The target is a DUF1842 domain-containing protein from Mycobacterium sp.

Target sequence: MNPETPGLHPHYTLICDDVRLELGNRFSLIGVFQNIVTAQLPISLVKLAAVTYWHGQGTGAAQVRVVSPDRTEVIVISEPTTIDLPAGGFTHNVVLFVNVALQREGTYWVQTLLDSKVVGEVPFSVVLQQPESA

Starting antibody Fv, numbered sequentially along each chain: VH: QVQLVQSGAELKKPGSSVKVSCKASGYTFTNSAMNWVKQAPGQGLEWIGRILVRYGETHYNQDFKDKATLTVDKSTNTAYMELSSLRSEDTAVYYCARHILDEGEDWGQGTLVTVSS VL: DIQMTQSPSTLSASVGDRVTITCKASENIYAFVSWYQQKPGKAPKLLIYGADDLKTGVPSRFSGSGSGTDFTLTISSLQPDDFATYYCGQEFSKKSTFGQGTKVEVK

Modelled complex:
Amino acid sequence: MNPETPGLHPHYTLICDDVRLELGNRFSLIGVFQNIVTAQLPISLVKLAAVTYWHGQGTGAAQVRVVSPDRTEVIVISEPTTIDLPAGGFTHNVVLFVNVALQREGTYWVQTLLDSKVVGEVPFSVVLQQPESA
Amino acid sequence: QVQLVQSGAELKKPGSSVKVSCKASGYTFTNSAMNWVKQAPGQGLEWIGRILVRYGETHYNQDFKDKATLTVDKSTNTAYMELSSLRSEDTAVYYCARHILDEGEDWGQGTLVTVSS
Amino acid sequence: DIQMTQSPSTLSASVGDRVTITCKASENIYAFVSWYQQKPGKAPKLLIYGADDLKTGVPSRFSGSGSGTDFTLTISSLQPDDFATYYCGQEFSKKSTFGQGTKVEVK
Repeated sequence: MNPETPGLHPHYTLICDDVRLELGNRFSLIGVFQNIVTAQLPISLVKLAAVTYWHGQGTGAAQVRVVSPDRTEVIVISEPTTIDLPAGGFTHNVVLFVNVALQREGTYWVQTLLDSKVVGEVPFSVVLQQPESA
Repeated sequence: QVQLVQSGAELKKPGSSVKVSCKASGYTFTNSAMNWVKQAPGQGLEWIGRILVRYGETHYNQDFKDKATLTVDKSTNTAYMELSSLRSEDTAVYYCARHILDEGEDWGQGTLVTVSS
Repeated sequence: DIQMTQSPSTLSASVGDRVTITCKASENIYAFVSWYQQKPGKAPKLLIYGADDLKTGVPSRFSGSGSGTDFTLTISSLQPDDFATYYCGQEFSKKSTFGQGTKVEVK
């Protein structure tokens, strides 16, 4: 983290099945993953959460979207959330998607947008695994 | 640099078909979609459909679903649009346009298709 | 389907004028708008993408602005080469749509 760099910066994004609010203004990340192994496609994820740690200074509209492996389609995109940080500020931003349809194997991209421009991305893979013995 | 070169002008009779080609270069063809757009004489731009090059999956404007068929040949980096059962209202310039998220579109030079009796 | 409505349909202007063309989307498309220039007998040429990003090689007198539903293309000082028809297009939804066009012609 470089608190002297102007602007808002996403430090990391974690992808998980769910996020739950806990007592004391904390939250739990449930089912952090980087790979989905499935017996069939298409699949629908009941929930998909993205947790981004922001640091820096400034105000901007943050969104998260999931992009197809060939980078030609947006699968889901969040409504904008305002990130507003004082100098040396930091916060987590949580986005929860429901019923996310994934059509194909491959590497999907969870992209972070600031004012509609991509400022970061993390991958996850979907792998079709054939049942043992036919 | 991105280049989309379309096949030449066509003069066709009503009831026939035409296949317009769009040869792509200067980028990874399979990491893109190809849009097709109609512009009738003196009119604006009308989206026909797109094909996801990697998968061959197509999405059509409902108005063109029974008119246009989109295909690709990955070995030659070429996209195709076939128009069937041509009528006079199909007279237009047809464009291919490369689609990748957040980059806008690069367009081919256009192919004039004229349908006359 | 997302409709794109441009105004004006025709605009008469002189060299040196500041020209403003607007495009309104029927629903929120954030900043996923492109602007194209088309001259007679030529293909559309990309000017602006992402609402305000200038395509490499496009003169800096062109600029774009807006987010949500209201977008603007501005030519700060019109040049003889800028007399053309301009289109907006949305890149937010699965189905591409275009404005009806704005013809910029000599006053």

None of these antibodies has been made or assayed, so every structure and outcome is a prediction.

Candidate 1 carries VH Leu52Tyr and VH Asp102Val, and ranks far worse than the starting design, which remains the incumbent. In that design, VH Leu52 rests against target Glu73, and VH Asp102 in CDR-H3 forms a salt bridge with target Arg65. The candidate cannot be placed reliably on the target, so its contacts are unknown. Valine has no charge to offer the arginine, a likely cost, though the bulkier tyrosine may also fit poorly.

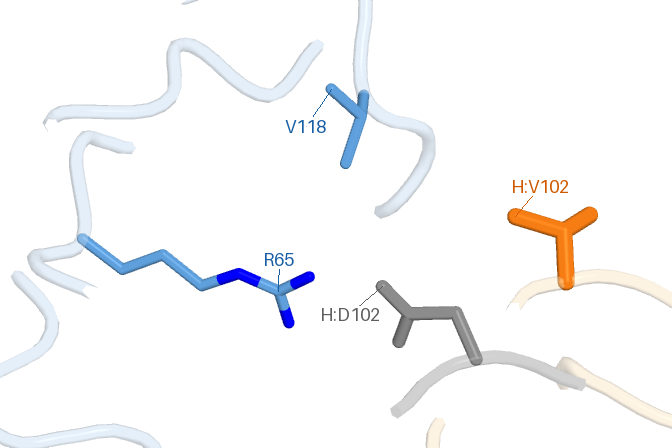
VH Asp102Val, overlaid on the incumbent's pose, with the old side chain in gray, the new one in orange, and target Arg65 and Val118 in blue. Here and below, any dashes link polar atoms that lie close in one sampled model; the description keeps to bonds found in a majority of the models.

Candidate 2, with VH Ile100Lys and VL Tyr30Phe, ranks worse. The lysine lies against target Arg71, which isoleucine only grazes, bringing positive residues together. In CDR-L1, VL Tyr30 contacts target Gln63 and Pro80 and hydrogen-bonds to Glu79; phenylalanine, lacking the hydroxyl, just leans on Glu79. VH Leu52 also loses contact with target Glu73. Either replacement could be responsible.

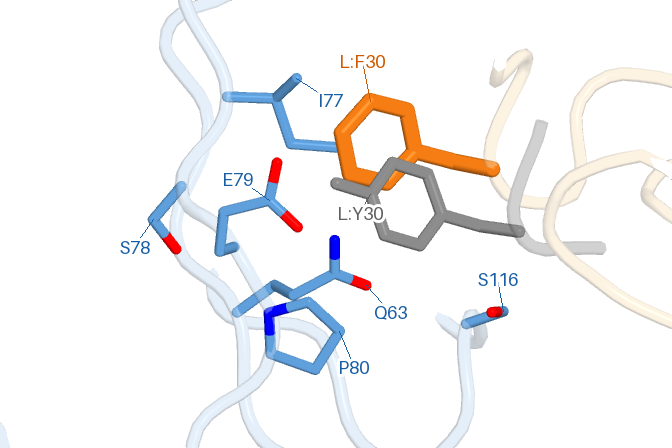
VL Tyr30Phe beside target Gln63, Glu79 and Pro80.

Pairing VH Glu57Gln with VL Ala31Thr gives candidate 3, which ranks worse. VH Glu57 in CDR-H2 sits near the like-charged target Glu73 but forms a salt bridge with target Arg104. Glutamine removes the repulsion and reduces the bridge to a hydrogen bond. The threonine hydrogen-bonds to target Ser116, which alanine hardly reaches. Plausibly, the lost salt bridge outweighs both apparent gains.

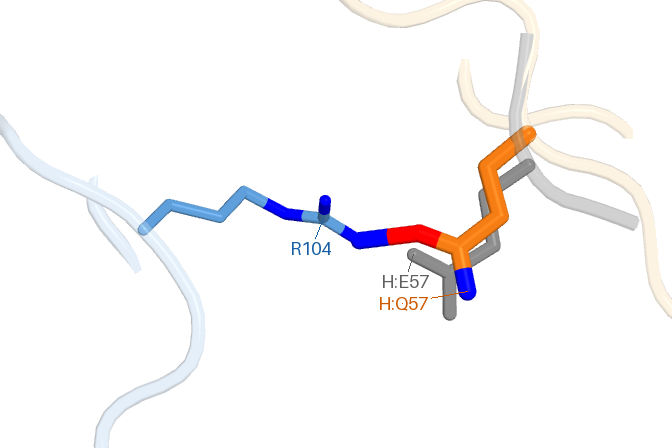
VH Glu57Gln with target Arg104.

Candidate 4 combines VH Arg54Glu with VL Tyr30Phe. It ranks far worse, and no dependable binding arrangement emerges. VH Arg54 lies against target Asp70 in the incumbent, so reversing its charge would set acid beside acid. That repulsion may compound the loss of the tyrosine's hydrogen bond to target Glu79.

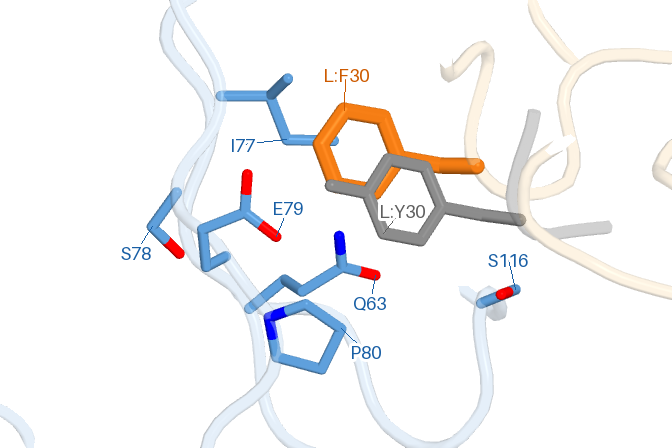
VL Tyr30Phe among target Gln63, Ile77, Glu79 and Pro80.

With VH Ser32Thr and VH Asp102Gly, candidate 5 ranks far worse. Its position on the target is unresolved. VH Ser32 in CDR-H1 only brushes target Asp70 and Thr72, and threonine adds just a methyl group. Glycine seems the likelier cause, since it removes the salt bridge to target Arg65 and could loosen CDR-H3.

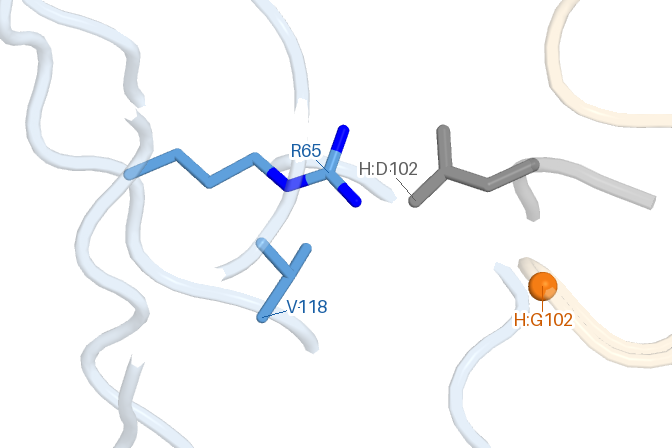
VH Asp102Gly near target Arg65 and Val118.

Candidate 6 introduces VH Tyr55Leu and VL Tyr30Lys and ranks far worse. In the incumbent, VH Tyr55 lies against target Asp70 and Arg104, while VL Tyr30 meets target Gln63, Glu79 and Pro80. Lysine could in principle pair with that glutamate, but the modelled complex is too uncertain to show any contacts. Losing broad aromatic surfaces from both chains is a reasonable explanation.

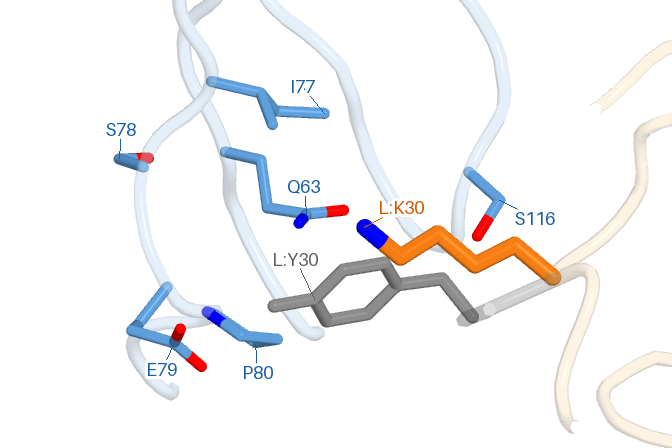
VL Tyr30Lys with target Gln63, Glu79 and Pro80.

The replacements in candidate 7 are VL Phe32Ile and VL Asp53Arg, and it ranks far worse, without a trustworthy pose. Isoleucine takes away the ring that rests on target Ile77. In CDR-L2, arginine substitutes a positive charge for the aspartate paired with target Lys117, probably turning attraction into repulsion.

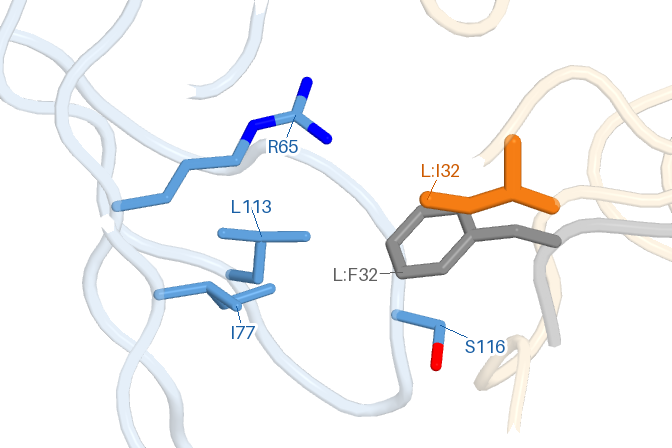
VL Phe32Ile beside target Arg65, Ile77, Leu113 and Ser116.

Candidate 8, bearing VH Leu52Ser and VH Leu101Glu, ranks far worse and cannot be positioned with confidence. VH Leu101 in CDR-H3 nestles against target Val67 and the loop from Arg71 to Val74. A glutamate there would presumably pay to shed water beside the valines and be repelled by target Glu73. Serine also removes much of the side chain with which VH Leu52 touches Glu73.

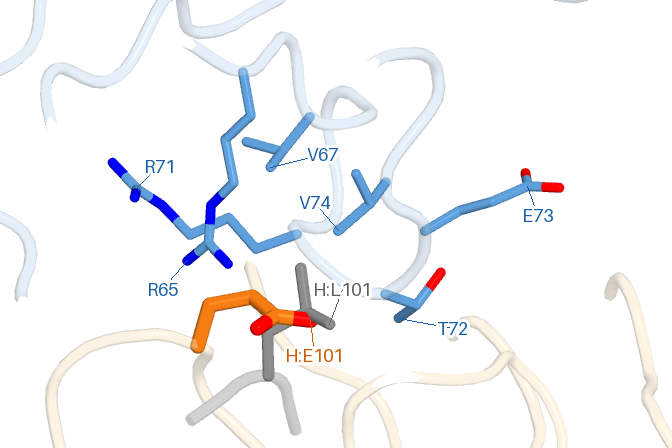
VH Leu101Glu with target Val67 and the Arg71 to Val74 loop.

VL Phe32Glu and VL Gly50Phe make up candidate 9. It ranks far worse, and its contacts cannot be read reliably. Glutamate would put a charge where phenylalanine covers the hydrophobic target Ile77. VL Gly50 in CDR-L2 only skims target Lys117, but there may be no room for a ring in its place.

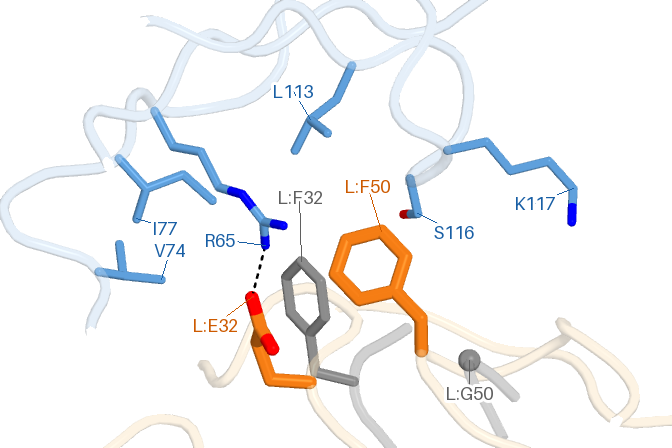
VL Phe32Glu and VL Gly50Phe near target Ile77, Leu113, Ser116 and Lys117.

Candidate 10 joins VL Ala31Thr to VL Phe32Ala and ranks worse. Threonine makes fuller contact with target Ser116, but the alanine at VL position 32 loses target Ile77 and finds no lasting partner. VH Leu52 also parts from target Glu73, and VL Tyr30 from target Pro80. The phenylalanine ring may help seat the surrounding interface.

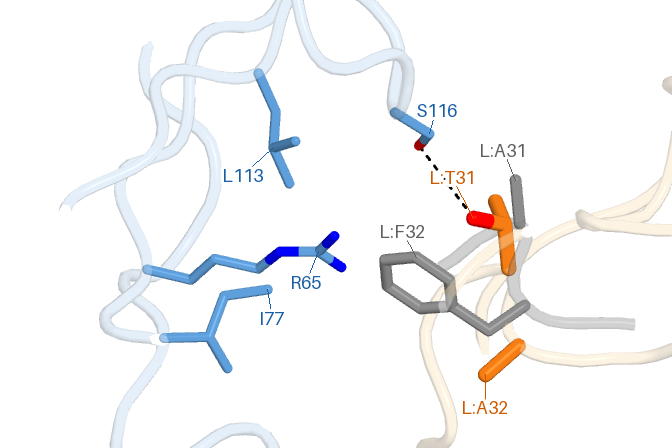
VL Phe32Ala and VL Ala31Thr beside target Ile77, Leu113 and Ser116.

Candidate 11 carries VH Leu52Arg and VL Ala31Gly, and ranks far better, becoming the incumbent with both replacements. Where leucine merely touches target Glu73, arginine keeps that contact, forms salt bridges with target Asp70 and Glu73, and hydrogen-bonds to Thr72. Matching the acidic residues of this loop probably drives the gain, despite the like charge of target Arg104 nearby.

The glycine may contribute too, since its backbone hydrogen-bonds to target Ser116, which alanine only grazes. Elsewhere, target Glu73 gains a hydrogen bond from VH His59 and a closely packed salt bridge from VL Lys94.

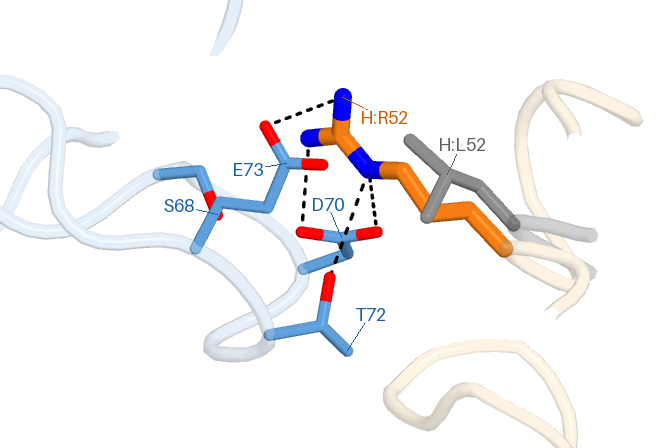
VH Leu52Arg with target Ser68, Asp70, Thr72 and Glu73.

Candidate 12 applies VH Ile100Lys and VL Tyr30Phe to the new incumbent and ranks about level with it, so neither is kept. The lysine makes no persistent contact. Phenylalanine retains target Pro80 but loses the hydrogen bond to Glu79, and a backbone hydrogen bond between VH Leu101 and target Arg71 also disappears. The same pair ranks worse in candidate 2; perhaps the network around VH Arg52 now cushions such losses.

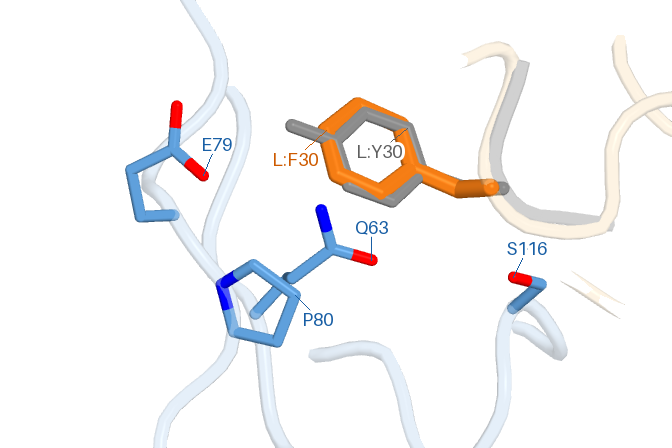
VL Tyr30Phe near target Gln63, Glu79, Pro80 and Ser116.

With VL Gly31Asn and VL Lys94Leu, candidate 13 ranks worse. Asparagine touches target Ser116 and hydrogen-bonds to its backbone, so a link to that residue survives. The leucine in CDR-L3, however, gives up the salt bridge to target Glu73 and scarcely reaches Thr72. Hydrogen bonds from VH His59 to target Glu73 and from VL Tyr30 to target Glu79 also go. These losses appear to outweigh any relief from VH Glu57 no longer lying near Glu73.

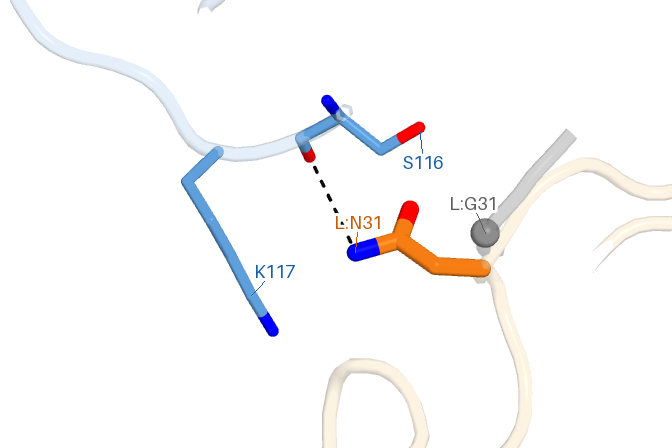
VL Gly31Asn beside target Ser116 and Lys117.

Candidate 14 makes the adjacent replacements VH Leu101Asn and VH Asp102Ile. It ranks far worse, with no credible placement on the target. Asparagine would bring a polar amide to the leucine's site by target Val67 and Val74, while isoleucine cannot pair with target Arg65. This stretch of CDR-H3 seems to need a hydrophobic residue followed by an acidic one.

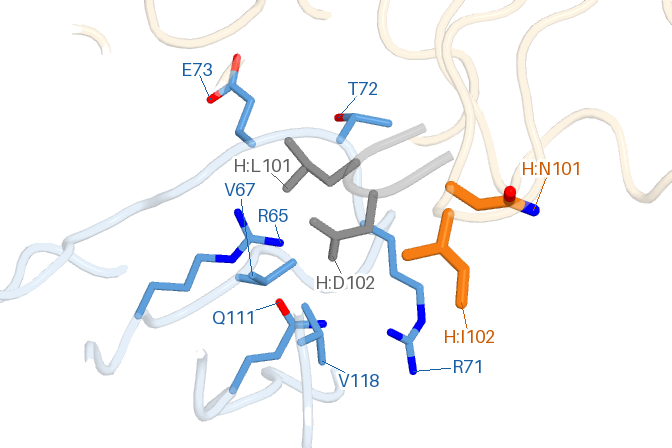
VH Leu101Asn and VH Asp102Ile, overlaid on the incumbent's pose, with target Arg65, Val67, Arg71 and Gln111.

Candidate 15, with VH Leu101Val and VH Glu105Leu, ranks better and takes over as the incumbent. Valine preserves leucine's contacts with target Val67 and Arg71 through Val74, including the backbone hydrogen bond to Arg71, so a smaller hydrophobic side chain appears sufficient. VH position 105 has no stable target contact before or after, and VH His59 loses its hydrogen bond to target Glu73. The contacts do not explain the improvement.

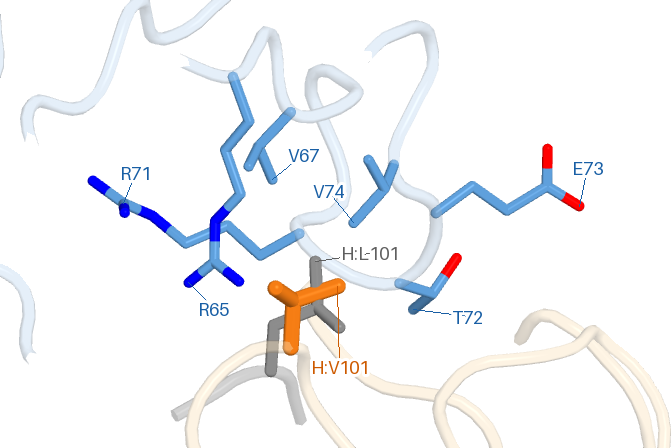
VH Leu101Val among target Arg65, Val67 and Arg71 through Val74.

Combining VH Arg52Asn with VL Gly31Lys yields candidate 16, which ranks far worse. Asparagine hydrogen-bonds to target Asp70 and Thr72 but cannot reproduce arginine's salt bridges to Asp70 and Glu73. The lysine keeps the backbone hydrogen bond to target Ser116 and also rests against it, while VH Val101 slips away from target Val67. Although the lysine may share the blame, the result suggests that neutral hydrogen bonds are a poor substitute for charge at VH position 52.

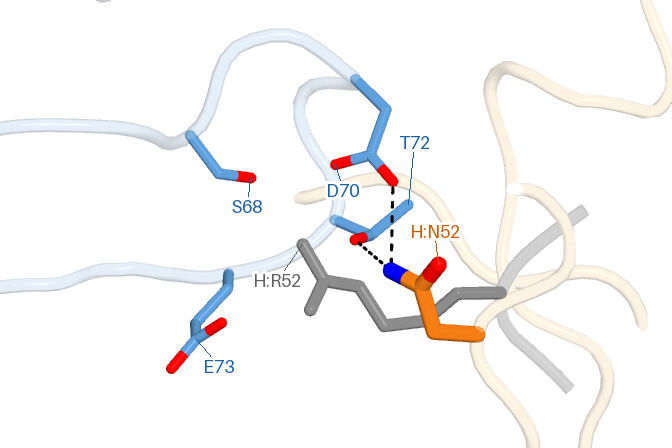
VH Arg52Asn beside target Ser68, Asp70, Thr72 and Glu73.

Candidate 17 introduces VH His99Phe and VH Ile100Thr in CDR-H3 and ranks better, so both are kept. Phenylalanine settles against target Thr72, which the incumbent's histidine only brushes. The new threonine, like isoleucine, makes marginal contact with target Arg71. Nearby, VH Val101 now touches target Arg65 and hydrogen-bonds to it through its own backbone, and VH Asp102 adds a salt bridge to target Arg71. VH Glu57 is no longer close to target Glu73. The pair may reseat the loop, though neither replacement can be credited alone.

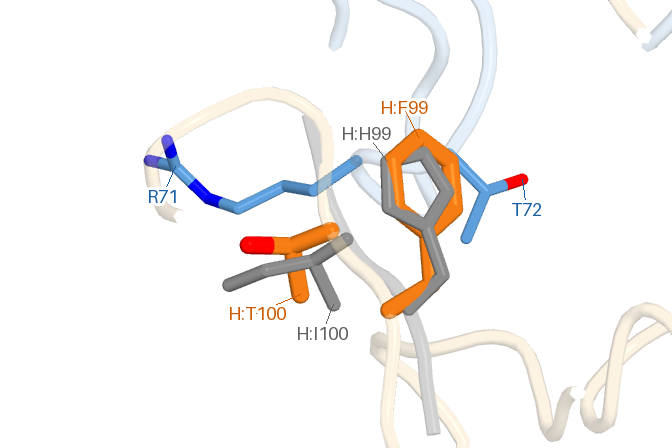
VH His99Phe and VH Ile100Thr with target Arg71 and Thr72.

Candidate 17 is the best design overall, ranking far better than the start and giving a confidently predicted interface. It carries VH Leu52Arg, His99Phe, Ile100Thr, Leu101Val and Glu105Leu, together with VL Ala31Gly.

Final sequences: VH: QVQLVQSGAELKKPGSSVKVSCKASGYTFTNSAMNWVKQAPGQGLEWIGRIRVRYGETHYNQDFKDKATLTVDKSTNTAYMELSSLRSEDTAVYYCARFTVDEGLDWGQGTLVTVSS VL: DIQMTQSPSTLSASVGDRVTITCKASENIYGFVSWYQQKPGKAPKLLIYGADDLKTGVPSRFSGSGSGTDFTLTISSLQPDDFATYYCGQEFSKKSTFGQGTKVEVK

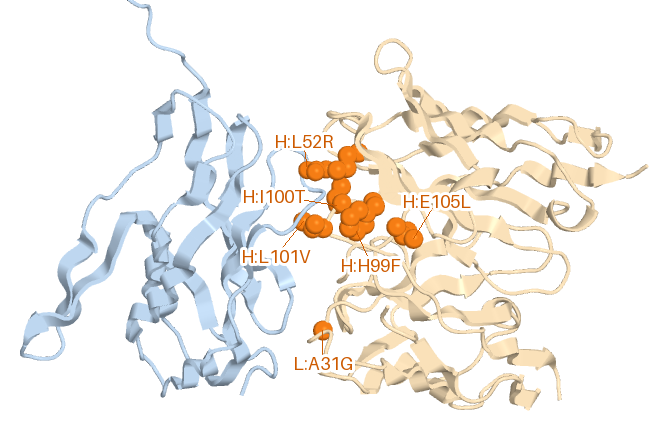
The whole final complex, with the target in pale blue, the antibody in pale orange, and side chains that differ from the start as orange spheres.

The predictions favor a binder built around the target loop from Asp70 to Val74, although every replacement comes paired with another, so individual preferences are inferences. The loop's acidic residues suit positive partners: arginine at VH 52 for Asp70 and Glu73, and lysine at VL 94 for Glu73. VH Arg54 and Tyr55 also lie against target Asp70, and VH Glu57 pairs with target Arg104. In CDR-H3, the favored pattern is phenylalanine at VH 99 against target Thr72, accompanied by threonine at VH 100, then an aliphatic residue at VH 101 by target Val67 and Val74, and aspartate at VH 102 for target Arg65 and Arg71.

On the light chain, the predictions favor phenylalanine at VL 32, which ends up against target Ile77, Leu113 and Ser116, and glycine at VL 31 beside Ser116. An aromatic ring at VL 30 seems worth keeping, though its hydroxyl can be dispensable. The changes to avoid are reversing the charges at VH 54 or VL 53, neutralizing those at VH 52, VH 57, VH 102 or VL 94, making VH 101 polar, and stripping the rings from VH 55, VL 30 or VL 32.